# A helical minibinder against tubulin-specific chaperone A

The starting design is an 88-residue minibinder that lays its second and third helices against a helical face of tubulin-specific chaperone A from Culex pipiens. All structures and binding effects described here are computed predictions, with none measured at the bench.

Target sequence: MSDPRLRQLTIKTGVVKRLSKEKTVYEKEVDTQRNRIDKLKAAGSDDHVLRKQEEVLQECMMMVPDCQRRLAKAFEELTEMIKSEEELKETSQYIAAEAALEDAKVNLP

Starting design: MTREEREFLPLIEKHLRIAAGYIESFKRYGSEDAEKRRRFRRAIDYADAVLDYAKAAGLPGLERDIEEGFAFLRGARRFLRVIERENQ

Modelled complex:
Amino acid sequence: MSDPRLRQLTIKTGVVKRLSKEKTVYEKEVDTQRNRIDKLKAAGSDDHVLRKQEEVLQECMMMVPDCQRRLAKAFEELTEMIKSEEELKETSQYIAAEAALEDAKVNLP
Amino acid sequence: MTREEREFLPLIEKHLRIAAGYIESFKRYGSEDAEKRRRFRRAIDYADAVLDYAKAAGLPGLERDIEEGFAFLRGARRFLRVIERENQ
């Protein structure tokens, strides 16, 4: 017999885990773009090309705090659900949610 | 592919297509309409929610479609950020 609250725990846990992973993807994209700019400078690229790539870098950098804000909201929602559903605390879904919240802390201030 | 997977796939495709349509429209008609940019953000958020729901439902026949969808939506958010900055 499935309990709809268990499905909601699974969904919200998945969101936290996904956004934690996506933050690392965006952080890697920033590093990749920095390396691209370094190579262009070493190759003597023209100032217009470099200025355009610096703009791209700034947009890449802004995706990180955007993702972190979305993660923080998802973290808060899952935390609120865990607090209100203590009767589910022995379910595997609740335990997985607790683990996901703990793991996500490294991606929050 | 299961019955549930066959029912879910069109929903995934619909919402990804809506987001892609916004990108094409911005490329064709310009990006100055702030309300249209807000609608695009909402379309991205809806598509994320559909994919999150599908992933939580455990649909192994759609795993690739789900991950490709998330990758597309990461690109769509970047595009939105670029056009938001261009209009400040």
């Amino acid at each position: 017999m499935s309990d709809p609250r268990l499905r909601q725990l699974t969904i919200k846990t998945g969101v936290v885990k996904r956004l934690s992973k996506e933050k690392t993807v965006y952080e890697k994209e920033v590093d990749t773009q920095r390396n691209r700019i370094d190579k262009l400078k070493a190759a003597g690229s023209d100032d217009h090309v470099l200025r355009k790539q610096e703009e791209v870098l700034q947009e890449c950098m802004m995706m990180v705090p955007d993702c972190q804000r979305r993660l923080a909201k998802a973290f808060e929602e899952l935390t609120e659900m865990i607090k209100s559903e203590e009767e589910l605390k022995e379910t595997s879904q609740y335990i997985a949610a607790e683990a996901a919240l703990e793991d996500a802390k490294v991606n929050l201030p | 592919m299961t019955r549930e997977e066959r029912e879910f796939l069109p929903l995934i495709e619909k919402h990804l297509r809506i987001a892609a349509g916004y990108i094409e429209s911005f490329k064709r008609y310009g990006s100055e309409d702030a309300e249209k940019r807000r609608r695009f953000r909402r379309a991205i958020d809806y598509a994320d929610a559909v994919l999150d729901y599908a992933k939580a439902a455990g649909l192994p026949g759609l795993e690739r479609d789900i991950e490709e969808g998330f990758a597309f939506l990461r690109g769509a958010r970047r595009f939105l950020r670029v056009i938001e900055r261009e209009n400040q």

On binder helix 2, D48 and D52 form salt bridges with target R18, while D52, Y53 and A56 together cover target T10, I11 and V15. On helix 3, F70 leans on target R18, and R74, R78 and R85 pair with target E22, E29 and E59, respectively. Binder R77 lies against target R70, binder R81 against target M62 and M63, and binder V82 against target E59.

Each candidate is compared with the working design, the best one so far.

## 1. F70M

F70M replaces the helix 3 ring that rests against target R18. The mutation is computed to be strongly unfavorable, and the starting design stays. The candidate has no reliable bound pose, so its contacts cannot be read. A flat ring probably supports the arginine in a way that flexible methionine cannot.

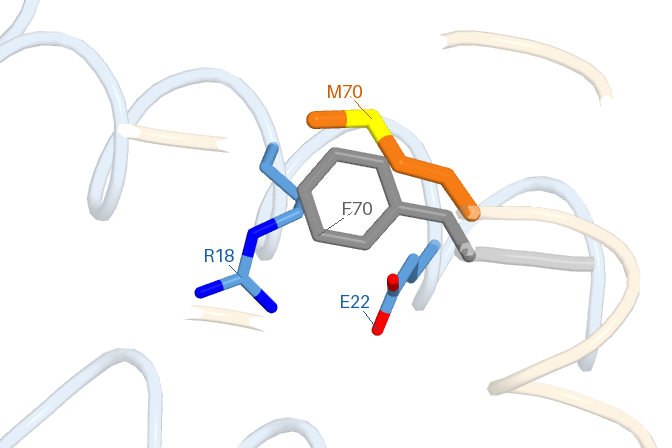
F70M near target R18 and E22, with the old side chain in gray, the new one in orange and target residues in blue. Here and below, any dashes link polar atoms that lie close in one sampled model; the discussion ignores those that don't recur across predictions.

## 2. D52E

On helix 2, D52E adds a methylene to the aspartate that touches target V15 and pairs with target R18. This is computed to be highly unfavorable, so D52 stays. No dependable placement of the binder emerges. Since the charge is unchanged, the carboxylate's reach is the likely problem.

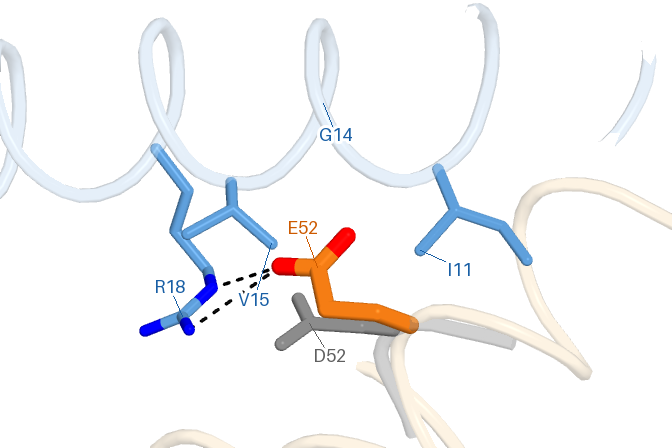
D52E beside target I11, G14, V15 and R18.

## 3. R78S

Binder R78 reaches from helix 3 to a salt bridge with target E29, and R78S shortens it to serine. The computed effect is strongly unfavorable, and the mutation is dropped. The binding pose becomes uncertain. Serine has neither the length nor the charge to pair with that glutamate, which suggests the bridge helps anchor the helix.

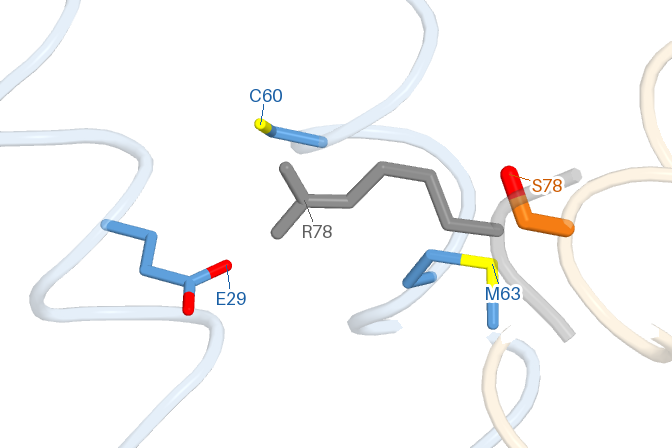
R78S with target E29, C60 and M63.

## 4. Y53Q

Y53Q puts glutamine in place of the helix 2 tyrosine lying against target I11. It is computed to be strongly favorable, and this candidate becomes the working design. Q53 only grazes target R7 and I11, and binder R85 loses its salt bridge with target E59. These contacts do not explain the gain, though removing a bulky ring may let the helices settle more comfortably.

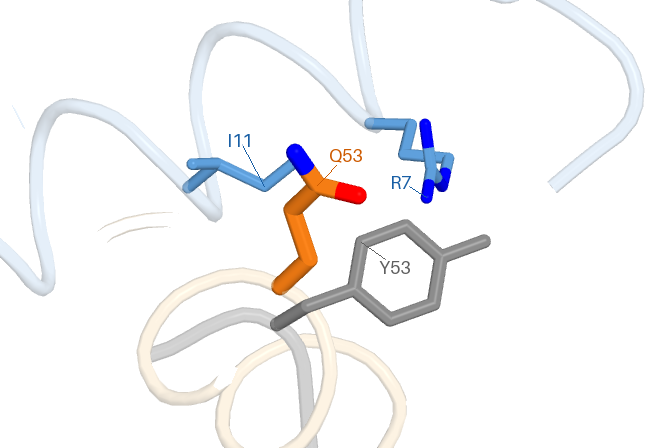
Y53Q next to target R7 and I11.

## 5. D52E

With Q53 in place, D52E lengthens the aspartate that still meets target V15 and bridges to target R18. The result is computed to be unfavorable by a wide margin, and D52 is retained. This time the contacts are readable: E52 touches both residues and keeps the salt bridge. No lost contact explains the penalty, but accommodating the longer chain may strain the fit.

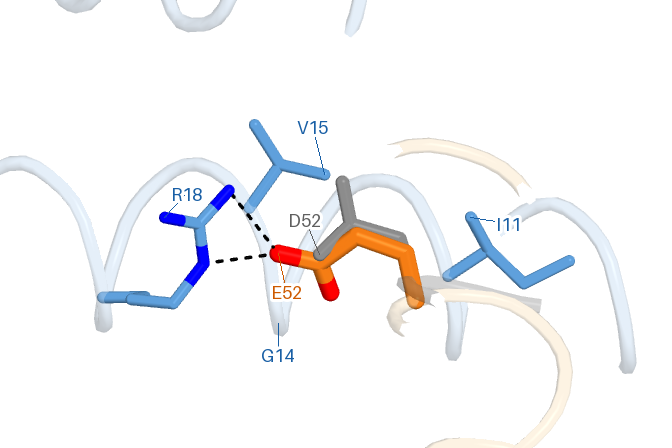
D52E in the Q53 background, with target I11, G14, V15 and R18.

## 6. D52N

D52N keeps the size of the residue between target V15 and R18 while removing its charge. It too is computed to be strongly unfavorable and is set aside. N52 still touches V15, but a hydrogen bond to R18 replaces the salt bridge, and binder R74 comes away from target Y26. Taken with the glutamate results, this suggests the position needs both a negative charge and a short side chain.

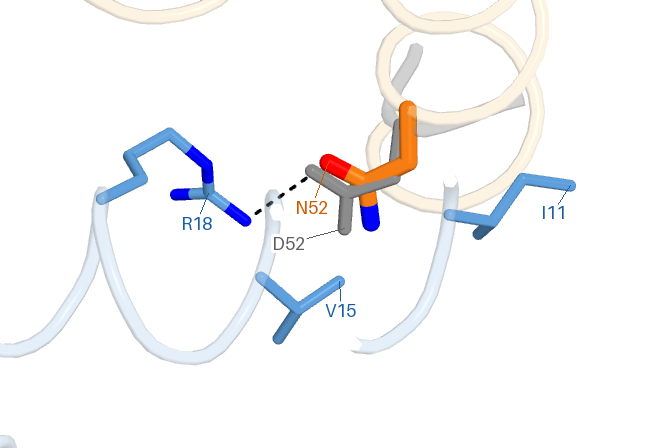
D52N among target I11, V15 and R18.

## 7. D48M

Binder D48, on helix 2, lies against target R18 and forms a salt bridge with it; D48M makes it hydrophobic. The computed outcome is very unfavorable, so the aspartate remains. M48 makes only glancing contact with target R18 and E22. A greasy side chain is probably a poor match for this charged patch.

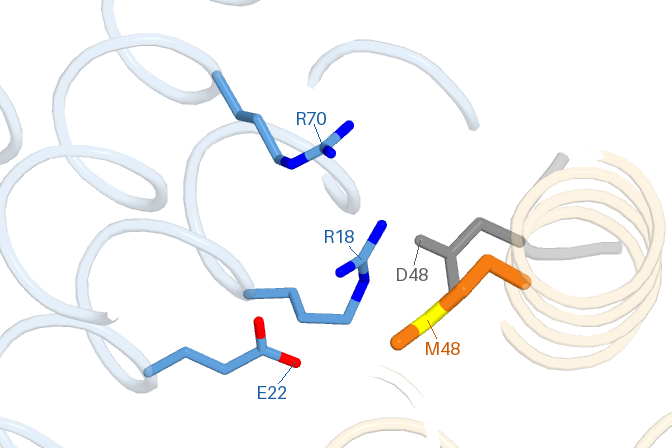
D48M with target R18, E22 and R70.

## 8. Y46E

Y46E changes a helix 2 tyrosine that has no persistent contact with the target. The mutation is computed to be favorable and joins Y53Q in the working design. E46 makes no lasting contact either, and binder R41 now sits near the similarly charged target R69, so the contacts leave the gain unexplained. An extra acid might help balance this arginine-rich helix.

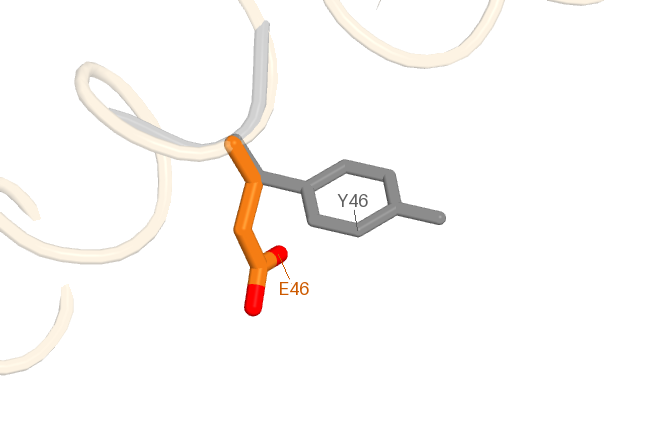
Y46E, with no target residue close enough to be drawn.

## 9. R77D

R77D reverses the charge of a helix 3 arginine that touches target M63 and R70, close to the latter's positive charge. The reversal is computed to be strongly unfavorable and is not kept. The binder can no longer be placed with confidence. The long arginine chain may provide packing that outweighs the repulsion and that a short aspartate cannot replace.

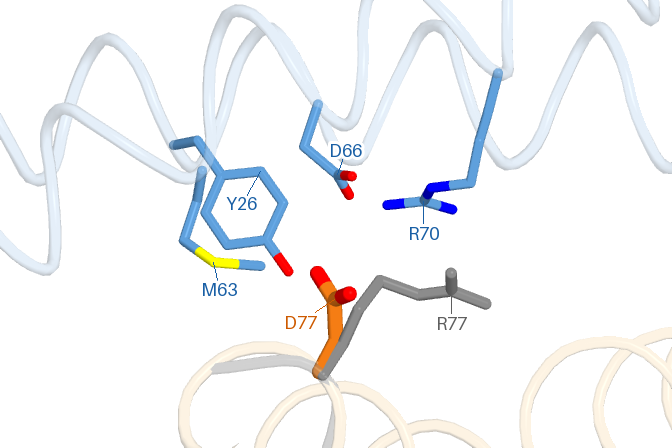
R77D laid onto the earlier design's pose, with target Y26, M63, D66 and R70.

## 10. F70G

F70G removes the side chain that leans on target R18. A large unfavorable effect is computed, and F70 stays. G70 has no stable contact with the target, and glycine may also loosen helix 3. Methionine fares poorly here too, despite suiting helices, so the ring itself probably matters.

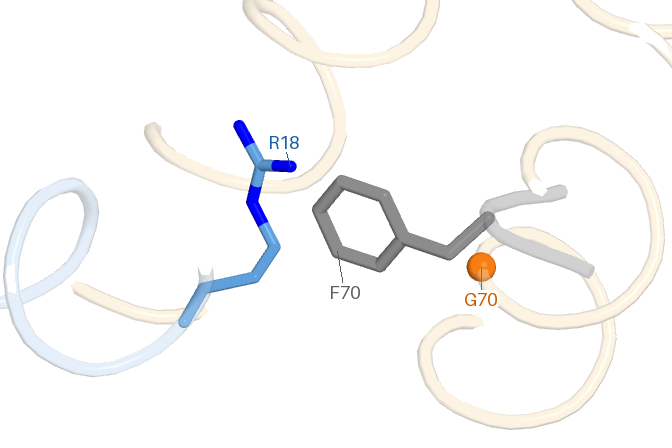
F70G opposite target R18.

## 11. D48Q

D48Q substitutes an uncharged amide for one of the acids paired with target R18. It is computed to be neutral, leaving the working design unchanged. Q48 rests against R18 without a salt bridge. Elsewhere, binder E67 gains a bridge to target K21, and binder R74 gains contact with target V25 and a backbone hydrogen bond to target Y26. Binder R41 moves away from target R69, and binder R85 from target M62. Polarity may be enough at position 48, or the new contacts may offset the lost bridge.

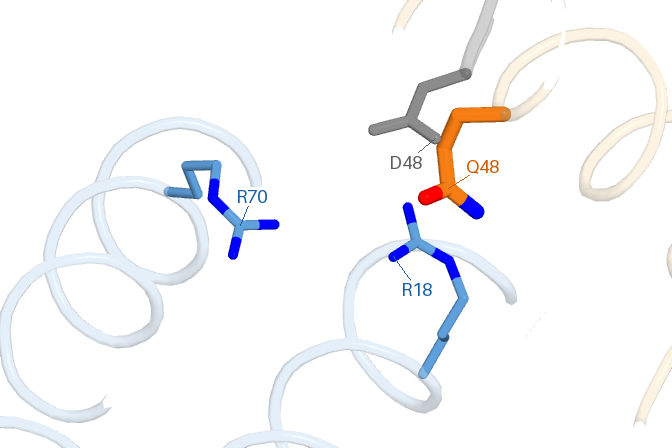
D48Q near target R18 and R70.

## 12. R85Q

Near the end of helix 3, R85Q replaces an arginine that now lies against target M62. The computed effect is negligible, and R85 is kept. Q85 meets the same methionine, suggesting that this contact does not depend on charge.

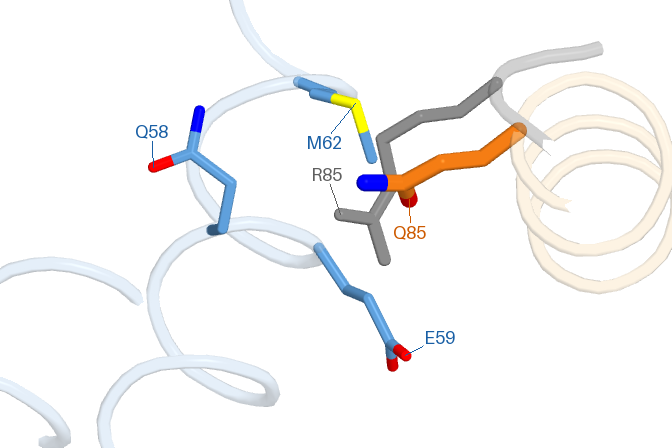
R85Q with target Q58, E59 and M62.

## 13. R85S

R85S trims the same arginine, which touches target M62, to a small polar residue. This is computed to be essentially neutral and is not carried forward. S85 only brushes the methionine, so even the packing here seems to contribute little.

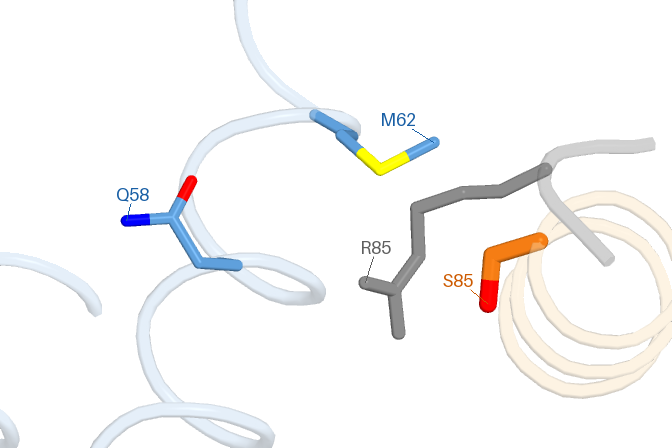
R85S beside target Q58 and M62.

## 14. D48E

D48E lengthens the acid that bridges from position 48 to target R18. The candidate is computed to be about level with the working design, which keeps D48. E48 preserves the bridge but approaches the negative charge of target E22, while binder R81 gains contact with target M62. Position 48 apparently has room for an extension that position 52 does not tolerate.

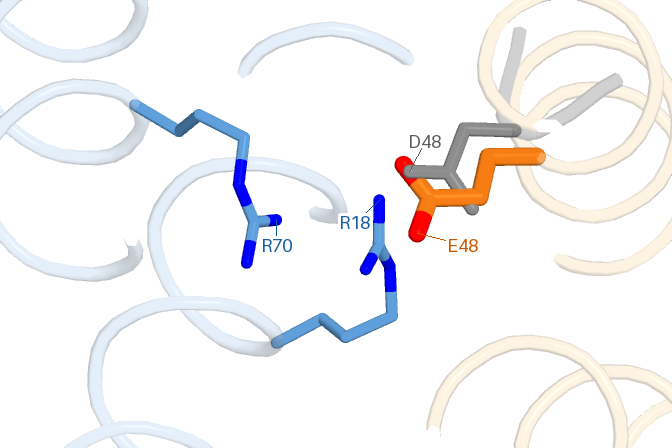
D48E alongside target R18 and R70.

## 15. R78K

Binder R78 pairs with target E29 and touches target M63, and R78K exchanges it for lysine. The exchange is computed to be neutral, so arginine stays. K78 keeps both contacts; binder R81 also picks up target M62, and binder R41 draws away from target R69. Set against the serine result, this points to a need for a long, positive side chain.

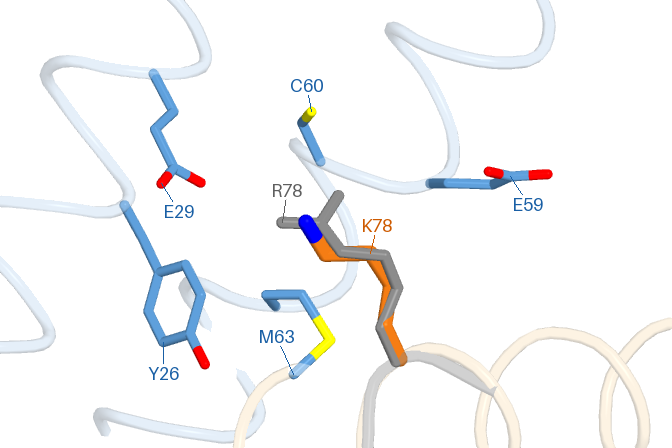
R78K with target Y26, E29, E59, C60 and M63.

## 16. D65E

D65E extends a helix 3 aspartate that makes no sustained contact with the target. No appreciable change is computed, and D65 remains. E65 does not engage the target either, as seems reasonable for a conservative mutation outside the interface.

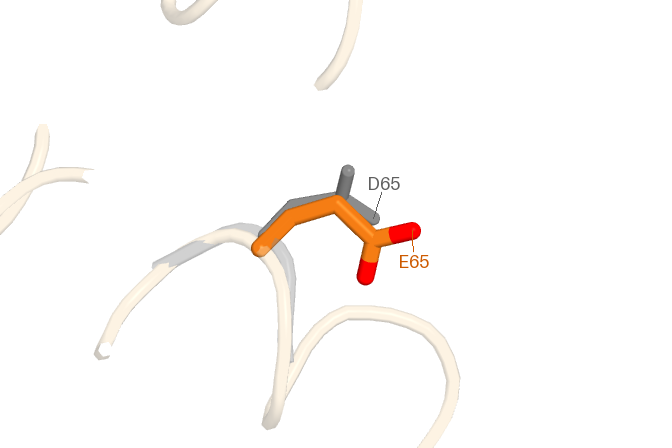
D65E, with no target residue near enough to show.

## 17. R85K

R85K keeps a positive charge on the residue resting against target M62. The mutation is computed to be neither favorable nor unfavorable and is left out. K85 holds the same contact. With glutamine and serine also tolerated, this position looks permissive.

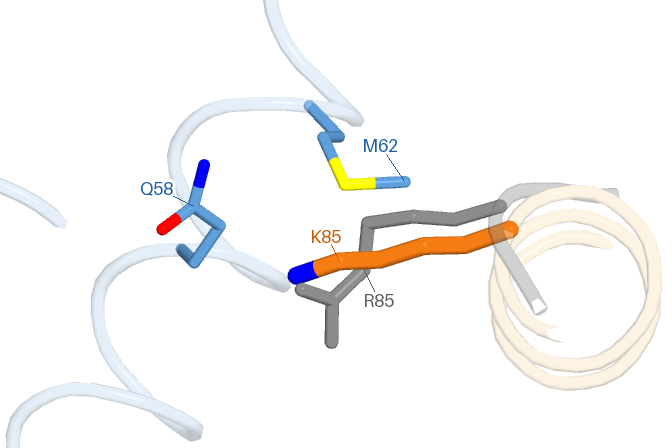
R85K next to target Q58 and M62.

## 18. R81L

R81L places leucine where a helix 3 arginine touches target M63. It is computed to be favorable and enters the working design. L81 nestles against target M62, M63 and D66, while binder R77 comes near the positive charge of target R69. A compact hydrophobic side chain probably suits the two methionines better than a charged one does.

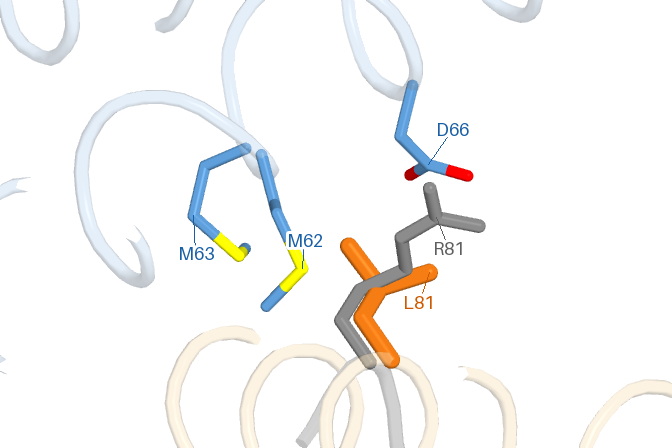
R81L against target M62, M63 and D66.

## The best design and what the target wants

The best design carries Y46E, Y53Q and R81L. Together they are computed to be strongly favorable relative to the start, and the interface is predicted with confidence.

Final design: MTREEREFLPLIEKHLRIAAGYIESFKRYGSEDAEKRRRFRRAIDEADAVLDQAKAAGLPGLERDIEEGFAFLRGARRFLLVIERENQ

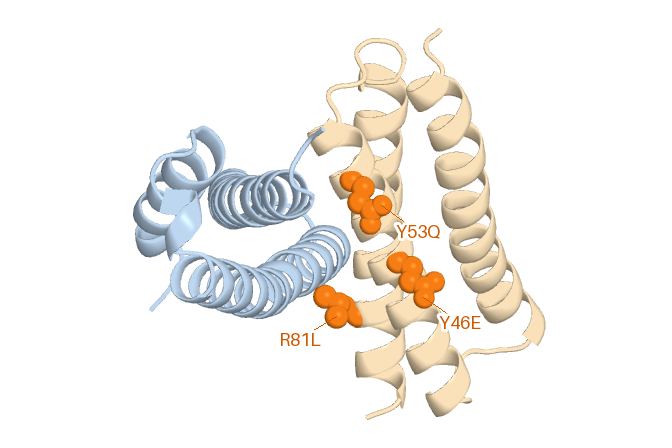
The whole final complex, with the target in pale blue, the binder in pale orange and the side chains that differ from the start as orange spheres.

The predictions favor a binder that closely surrounds target R18. That means a short acid at binder position 52, phenylalanine at 70, and a polar residue at 48, where aspartate, glutamate and glutamine all serve. Along helix 3, they favor arginine or lysine at 78 to reach target E29, leucine at 81 against target M62 and M63, and arginine over aspartate at 77 despite the positive charge nearby.

Glutamine at binder position 53 and glutamate at 46 are both preferred to tyrosine, for reasons the contacts do not reveal, while 85 accepts several polar residues. The final model also pairs binder R41 with target D66 and binder R74 with target E22, and sets binder A56 against target T10 and I11 and binder V82 against target E59, though no candidate tests those positions.

For predicted binding, the changes to avoid are lengthening or neutralizing binder D52, removing the ring at 70, putting methionine at 48, and replacing the long basic side chains with aspartate at 77 or serine at 78.